Mutating a minibinder against an alanine-rich helix

An alanine-rich helix poses an awkward chemical problem, since its methyl groups offer little relief and no side-chain hydrogen bonds. Such a helix, bordered by charged residues and a short loop, formed the site on this bacterial enzyme, 2-amino-4-hydroxy-6-hydroxymethyldihydropteridine diphosphokinase. All structures and binding outcomes here were computed, and none was measured.

Target: MTRPVALALGSNQGARARALAAARREIARRLGEPVAVSRLYETDPLGGPPGQGRYLNQVVLLESAAPPEALLAAALAVEAGLGRARGERWGPRTIDIDLLLCGGEEREGAALSLPHPRLHERAFVLAPLAEVLPEWRHPRLGRTARDLLAACDRRGVRVWNGGRSPGGDGAGQRE

Starting binder, 65 residues: MSEEEEEMEDMRKRLREAFKRLGLPEEFFELFESQFKDGDLSPRERKKLREIVERLEALAEEAKQ

The binder's second and third helices faced the site. Each mutant was made from, and compared with, the best design so far.

The first mutant combined L31I, R44H and L59Q, and predicted affinity fell sharply. The binder's Leu31 had rested against target Arg30, and its Leu59 against target Glu69, Ala111 and Leu112, while Arg44 had been peripheral. No reliable complex emerged. A polar amide probably suited the largely nonpolar surroundings of position 59 badly, though the three mutations could not be separated.

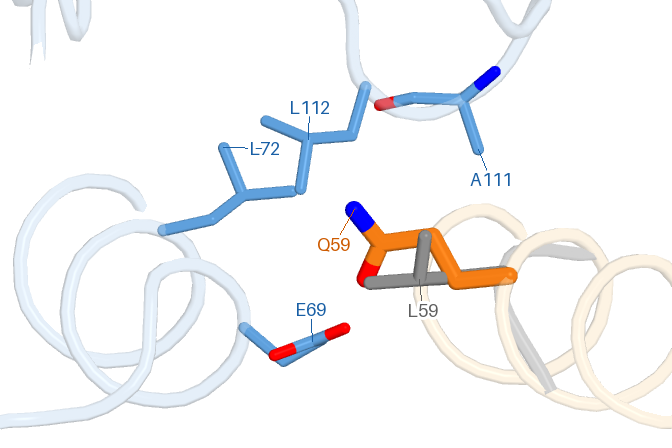
L59Q overlaid on the earlier pose near target Glu69, Leu72, Ala111 and Leu112, with the old side chain gray, the new one orange and target residues blue. Each close-up shows one of several predicted models, with close polar atoms joined by dashes; the text follows the consensus of the predictions, so the two can differ.

F28A with L59Y gave a much poorer predicted binder, again without a dependable pose. Alanine removed the ring that had covered target Ala74, and tyrosine may have been too bulky for the space leucine had filled beside target Leu112.

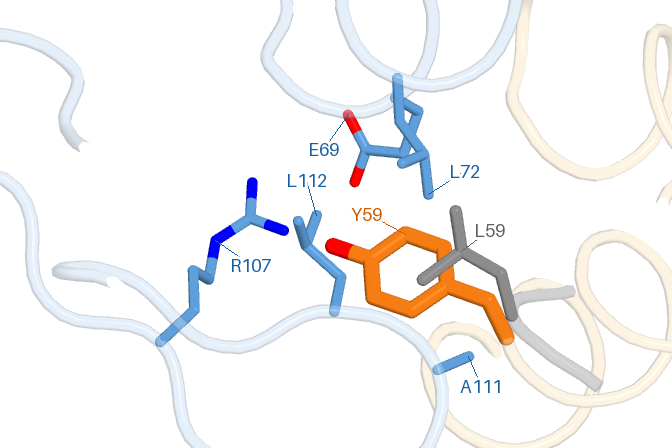
L59Y overlaid on the earlier pose near target Glu69, Ala111 and Leu112.

With F28Y and K48R, predicted affinity increased greatly. The binder's Tyr28 still covered target Ala74 and added a hydrogen bond to the backbone of target Arg30. Arg48 preserved the lysine's salt bridge to target Glu79, despite lying near the like charge of target Arg93. Binder Phe32 and Gln35 also shifted from target Leu82 to Ala80, so a resettling of the second helix may have contributed. Both mutations were kept.

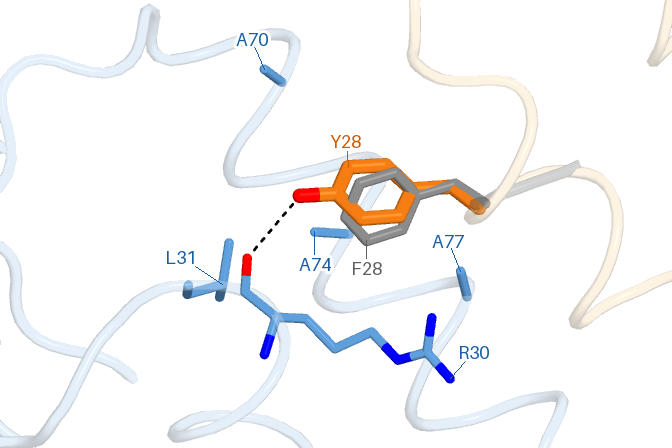
F28Y near target Arg30, Ala70 and Ala74, with the old binder overlaid on the new pose.

R44K, R48L and R55H together caused a large decrease in predicted affinity, and the binder could not be placed with confidence. Position 44 had made no lasting contact, which left the other two as likelier causes. Leucine could not pair with target Glu79, and histidine lacked the reach of binder Arg55, which had lain against target Leu72 and Ala111 and hydrogen-bonded to the latter's backbone.

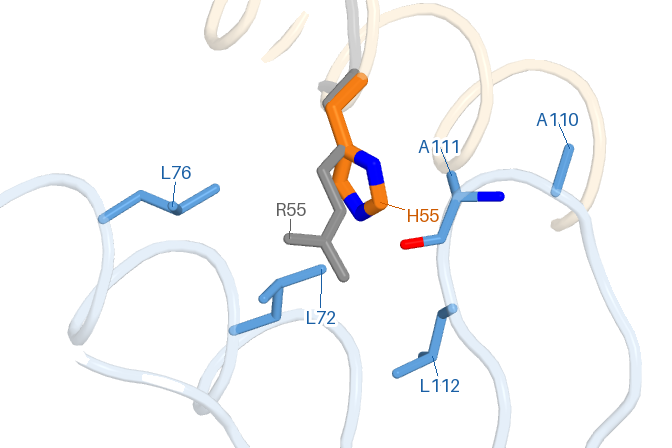
R55H overlaid on the earlier pose near target Leu72, Leu76 and Ala111.

The mutant carrying Q35E, D38Q and L41I was a far poorer predicted binder. Binder Glu35 formed a salt bridge with target Arg84, but gave up the glutamine's packing and backbone hydrogen bond at target Ala80. Meanwhile Gln38 lost the aspartate's bridge to that arginine, Ile41 lost touch with it, and Tyr28 lost its hydrogen bond. Moving the salt bridge apparently did not repay these losses.

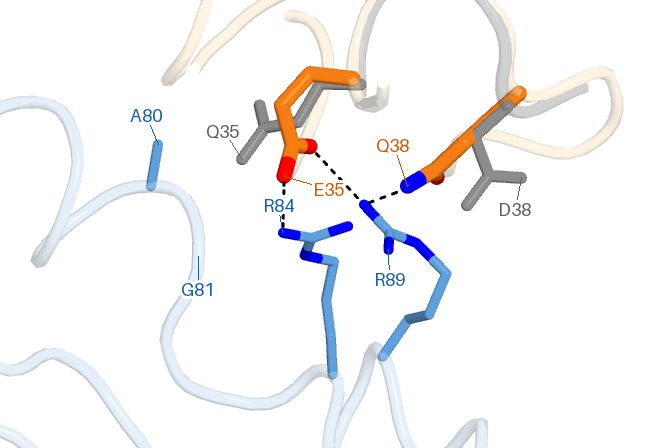
Q35E and D38Q near target Ala80, Gly81 and Arg84, with the old binder overlaid on the new pose.

Predicted affinity dropped steeply with Y28P and E51D. Binder Pro28 still touched target Ala74, but had neither the aromatic surface nor the hydroxyl that had reached target Arg30, and it may have distorted the second helix. Asp51 gave up only a faint contact with target Arg93.

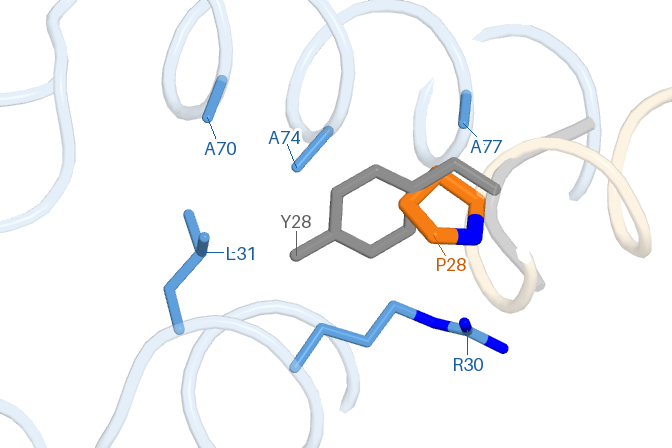
Y28P near target Arg30, Ala70 and Ala74.

Pairing E51D with E62D also decreased predicted affinity, though less severely. Binder Glu62 had lain along the target loop at Gly109 and hydrogen-bonded to the backbone of Ala110 and Ala111. Aspartate, one methylene shorter, held none of these contacts, which suggested that reach mattered as well as charge.

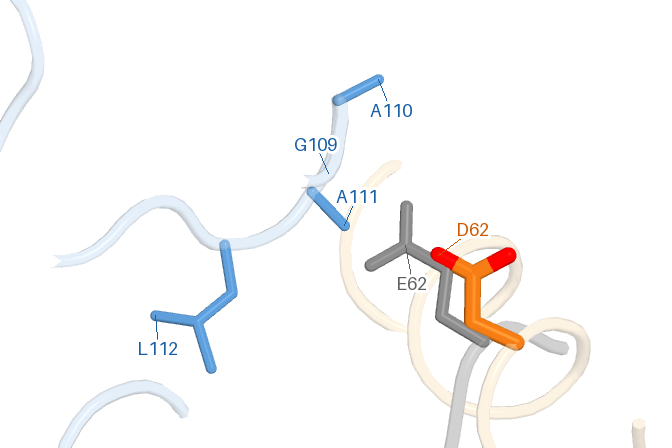
E62D beside target Gly109, Ala110, Ala111 and Leu112.

L22P, E27A and R55G produced a much poorer predicted binder with no credible pose. Binder Leu22 had touched target Glu69, whereas Glu27 had only brushed target Arg30. Gly55 left no side chain to cover target Leu72 and Ala111, and both glycine and proline could have destabilized the binder's helices.

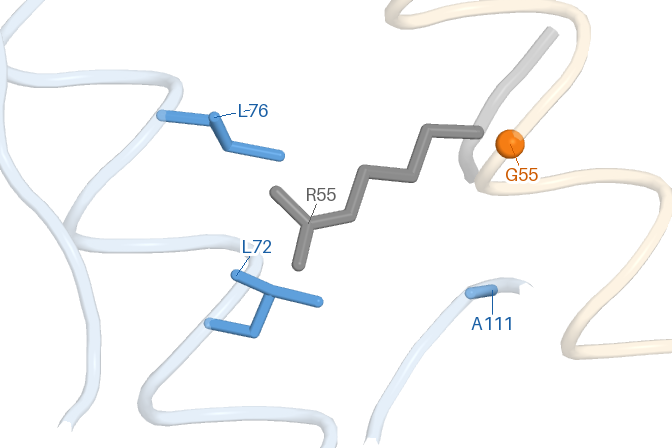
R55G overlaid on the earlier pose near target Leu72, Leu76 and Ala111.

For L24I, L31M and E45F, predicted affinity increased. Binder Ile24 sat against target Glu69 and Ala70, and Met31 kept the leucine's contacts with target Arg30 and Ala77 while exchanging Val78 for Ala74. Phe45 replaced salt bridges to target Arg84 and Arg89 with packing on Ala80 and Arg84. Binder Phe19 and Tyr28 gained alanine contacts too, although Tyr28 lost its hydrogen bond. Broader nonpolar coverage seemed to outweigh the lost polar bonds, and all three mutations were carried forward.

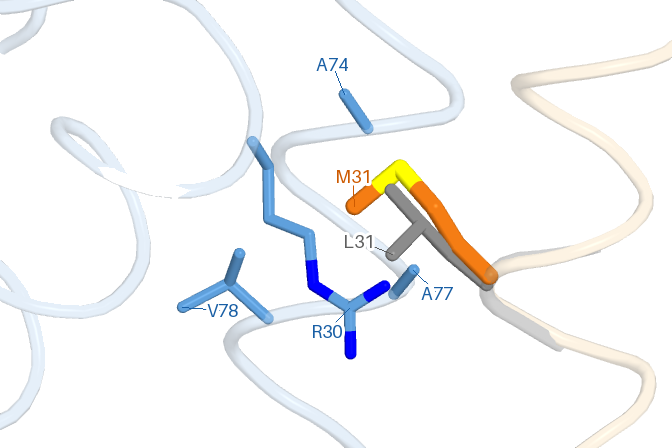
L31M near target Arg30, Ala74, Ala77 and Val78, with the old binder overlaid on the new pose.

F45L plus A58L made a poorer predicted binder. Binder Leu45 stayed on target Arg84 but slid from Ala80 to Gly83, and Gln35 lost a hydrogen bond to the backbone of target Ala77. Leu58 added packing on target Ala110 and Ala111. With gains as well as losses, the contacts did not clearly explain the decrease.

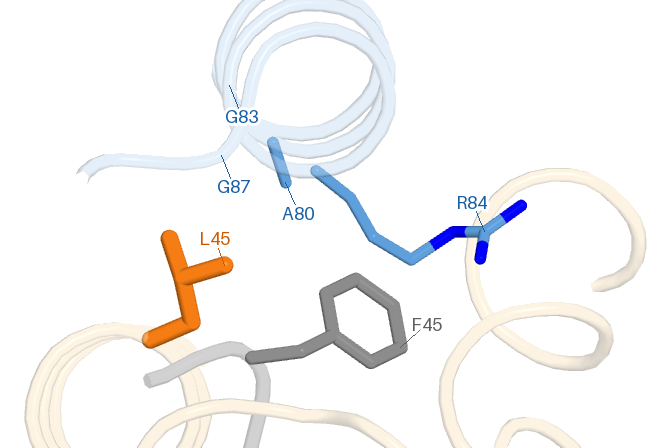
F45L near target Ala80, Gly83 and Arg84.

Q35M and L56F yielded a better predicted binder. Binder Met35 traded the glutamine's hydrogen bond for packing across target Ala77, Ala80 and Gly81. Phe56 spanned target Leu72, Ala73 and Leu76, where leucine had reached only Leu76. Large nonpolar side chains plausibly filled the room left by the target's small residues, even though binder Asp38 lost its salt bridge to target Arg84. This became the best design so far.

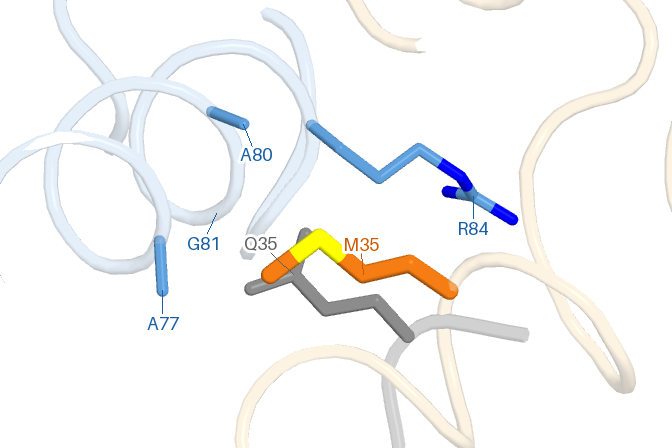
Q35M near target Ala77, Ala80, Gly81 and Arg84.

Introducing F32G and I52N lowered predicted affinity greatly. Binder Phe32 had covered target Ala73, Leu76 and Ala77 at the center of the site, whereas glycine only grazed Ala77. Asn52 still met target Leu76, but now set a polar group against it. Binder Tyr28 and Met31 both lost target Ala74, suggesting that the second helix had slipped without its central ring.

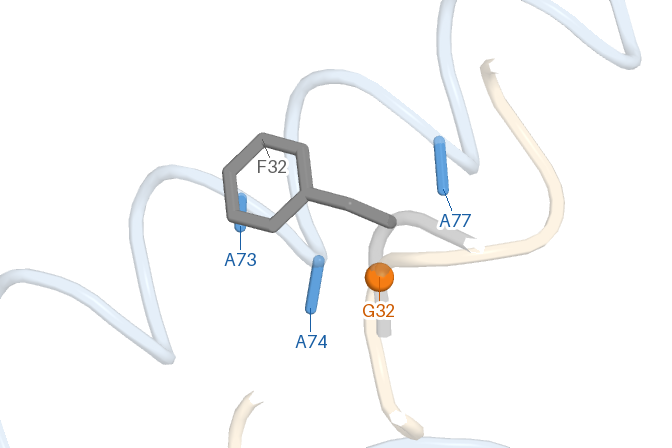
F32G near target Ala73, Ala74 and Ala77, with the old binder overlaid on the new pose.

R55I with A58L left predicted affinity about the same, and neither was kept. Binder Ile55 lost the arginine's backbone hydrogen bond and made only light contact with target Leu72, Leu76 and Ala111, while Leu58 packed against target Ala110 and Ala111. The added packing may have offset the loss. Arginine at 55 was therefore replaceable, at least in this pairing.

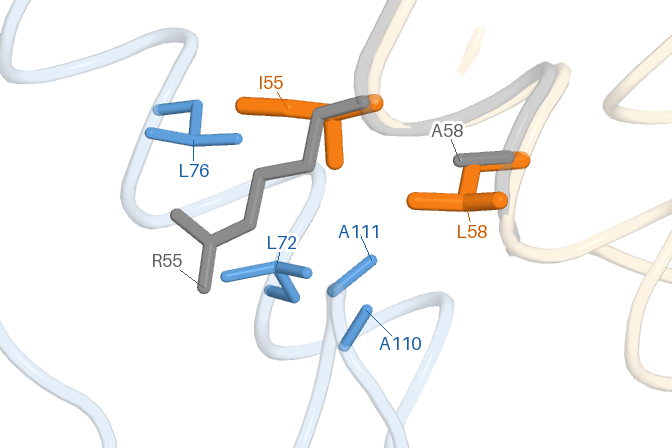
R55I and A58L near target Leu72, Leu76, Ala110 and Ala111.

The combination of I52E and F56M was a far poorer predicted binder, for which no convincing complex was found. Binder Ile52 and Phe56 had both pressed on target Leu76. A carboxylate would probably be costly to bury there, and methionine may have covered target Leu72 and Ala73 less well than the ring had.

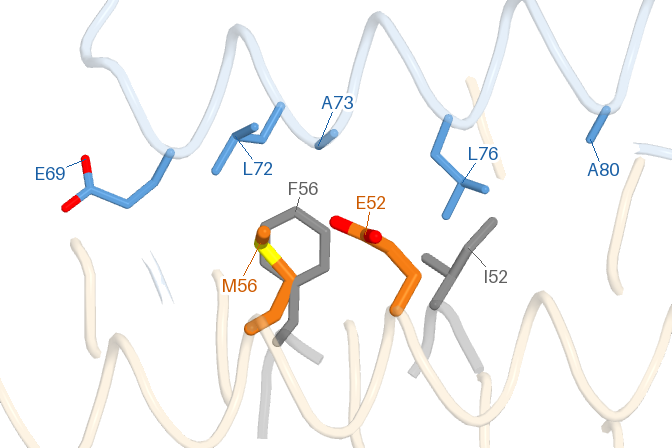
F56M and I52E near target Leu72, Ala73 and Leu76.

Predicted affinity was essentially unchanged by Y28F and F45L, which were not adopted. Binder Phe28 retained the contacts with target Ala70 and Ala74 and added the target's Leu31, so the hydroxyl appeared dispensable by this stage. Leu45 packed on target Ala80 and Arg84, and binder Ser34 and Asp38 picked up polar bonds to that arginine. These may explain why leucine at 45 was tolerated here, although it had been part of a poorer mutant earlier.

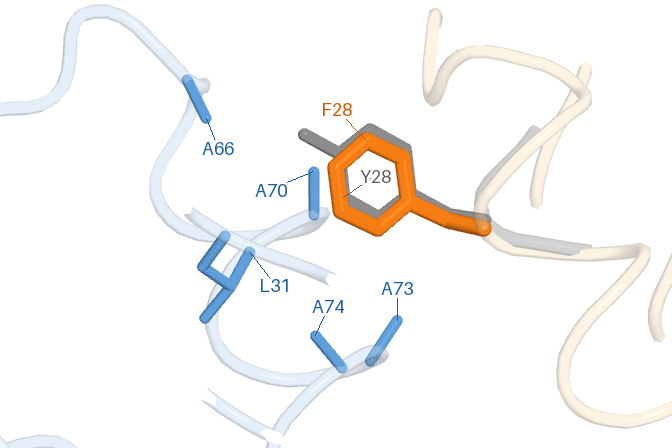
Y28F near target Leu31, Ala70 and Ala74.

D40L, R55Y and E62D brought a large decrease in predicted affinity. Binder Leu40 lost a marginal contact with target Arg84. Tyr55 kept the arginine's contacts and added target Leu76, but binder Phe32 lost that same leucine. Asp62 again failed to hydrogen-bond to the target loop. The shortened acid was a recurring suspect, though the contacts did not fully account for so large a fall.

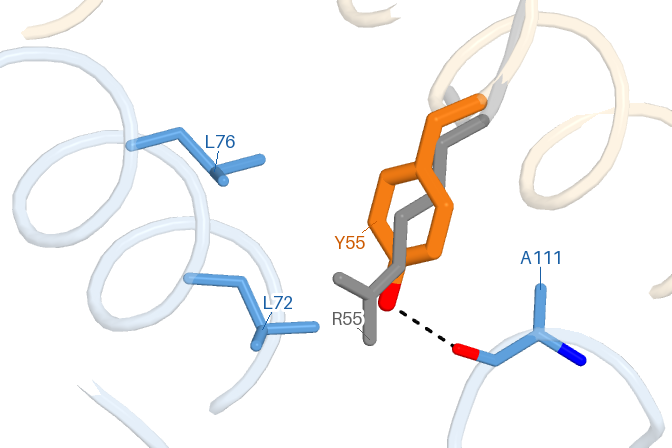
R55Y near target Leu72, Leu76 and Ala111.

Y28F, F45E and L49F gave a poorer predicted binder. Binder Phe28 made the same contacts as before, Glu45 exchanged packing on target Arg84 for a salt bridge, and Phe49 settled on target Ala80. Binder Arg48 also came near the like charge of target Arg93. Because Y28F had been tolerated alongside F45L, the acid at 45 or the extra bulk at 49 was the likelier cause.

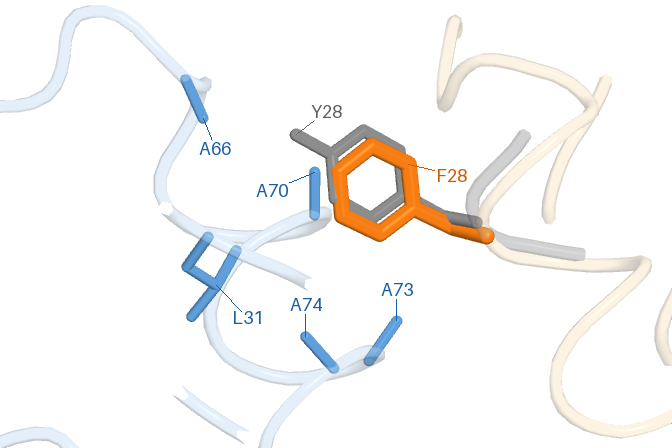
Y28F in this triple mutant, near target Leu31, Ala70 and Ala74.

The best design overall carried L24I, F28Y, L31M, Q35M, E45F, K48R and L56F. It was a far better predicted binder than the start, with a confidently modelled interface.

Final binder: MSEEEEEMEDMRKRLREAFKRLGIPEEYFEMFESMFKDGDLSPRFRKRLREIVERFEALAEEAKQ

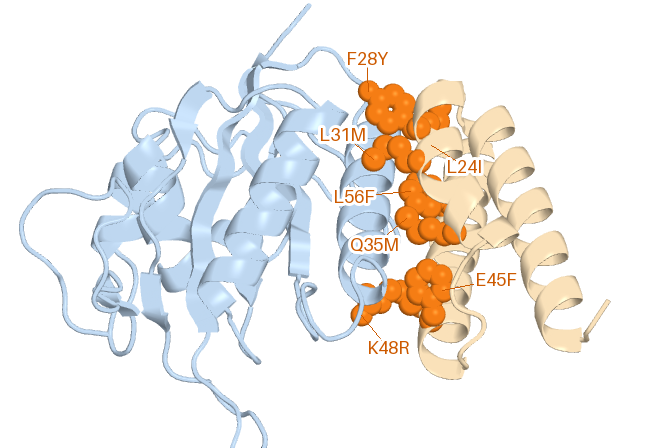
The whole final complex, with the target pale blue, the binder pale orange and side chains that differ from the start as orange spheres.

For this target, the predictions favored broad nonpolar coverage of the alanine-rich helix. At the center, that meant aromatic rings at binder positions 28, 32 and 56, methionines at 31 and 35, and isoleucine at 52 against target Leu76. Around them, Phe19, Ile24 and Leu59 completed the patch, and position 45 did best with a nonpolar side chain against target Arg84. Long polar side chains suited the rim, with binder Arg48 reaching the backbone of target Glu79, and Arg55 and Glu62 the backbone of the loop at Ala110 and Ala111. The predictions argued against removing the rings at 28 and 32, placing polar groups at 52 or 59, shortening Glu62, putting glycine or proline in the helices, and trading packing for a salt bridge to target Arg84. Since every mutant combined several mutations, these preferences for individual positions remained inferences.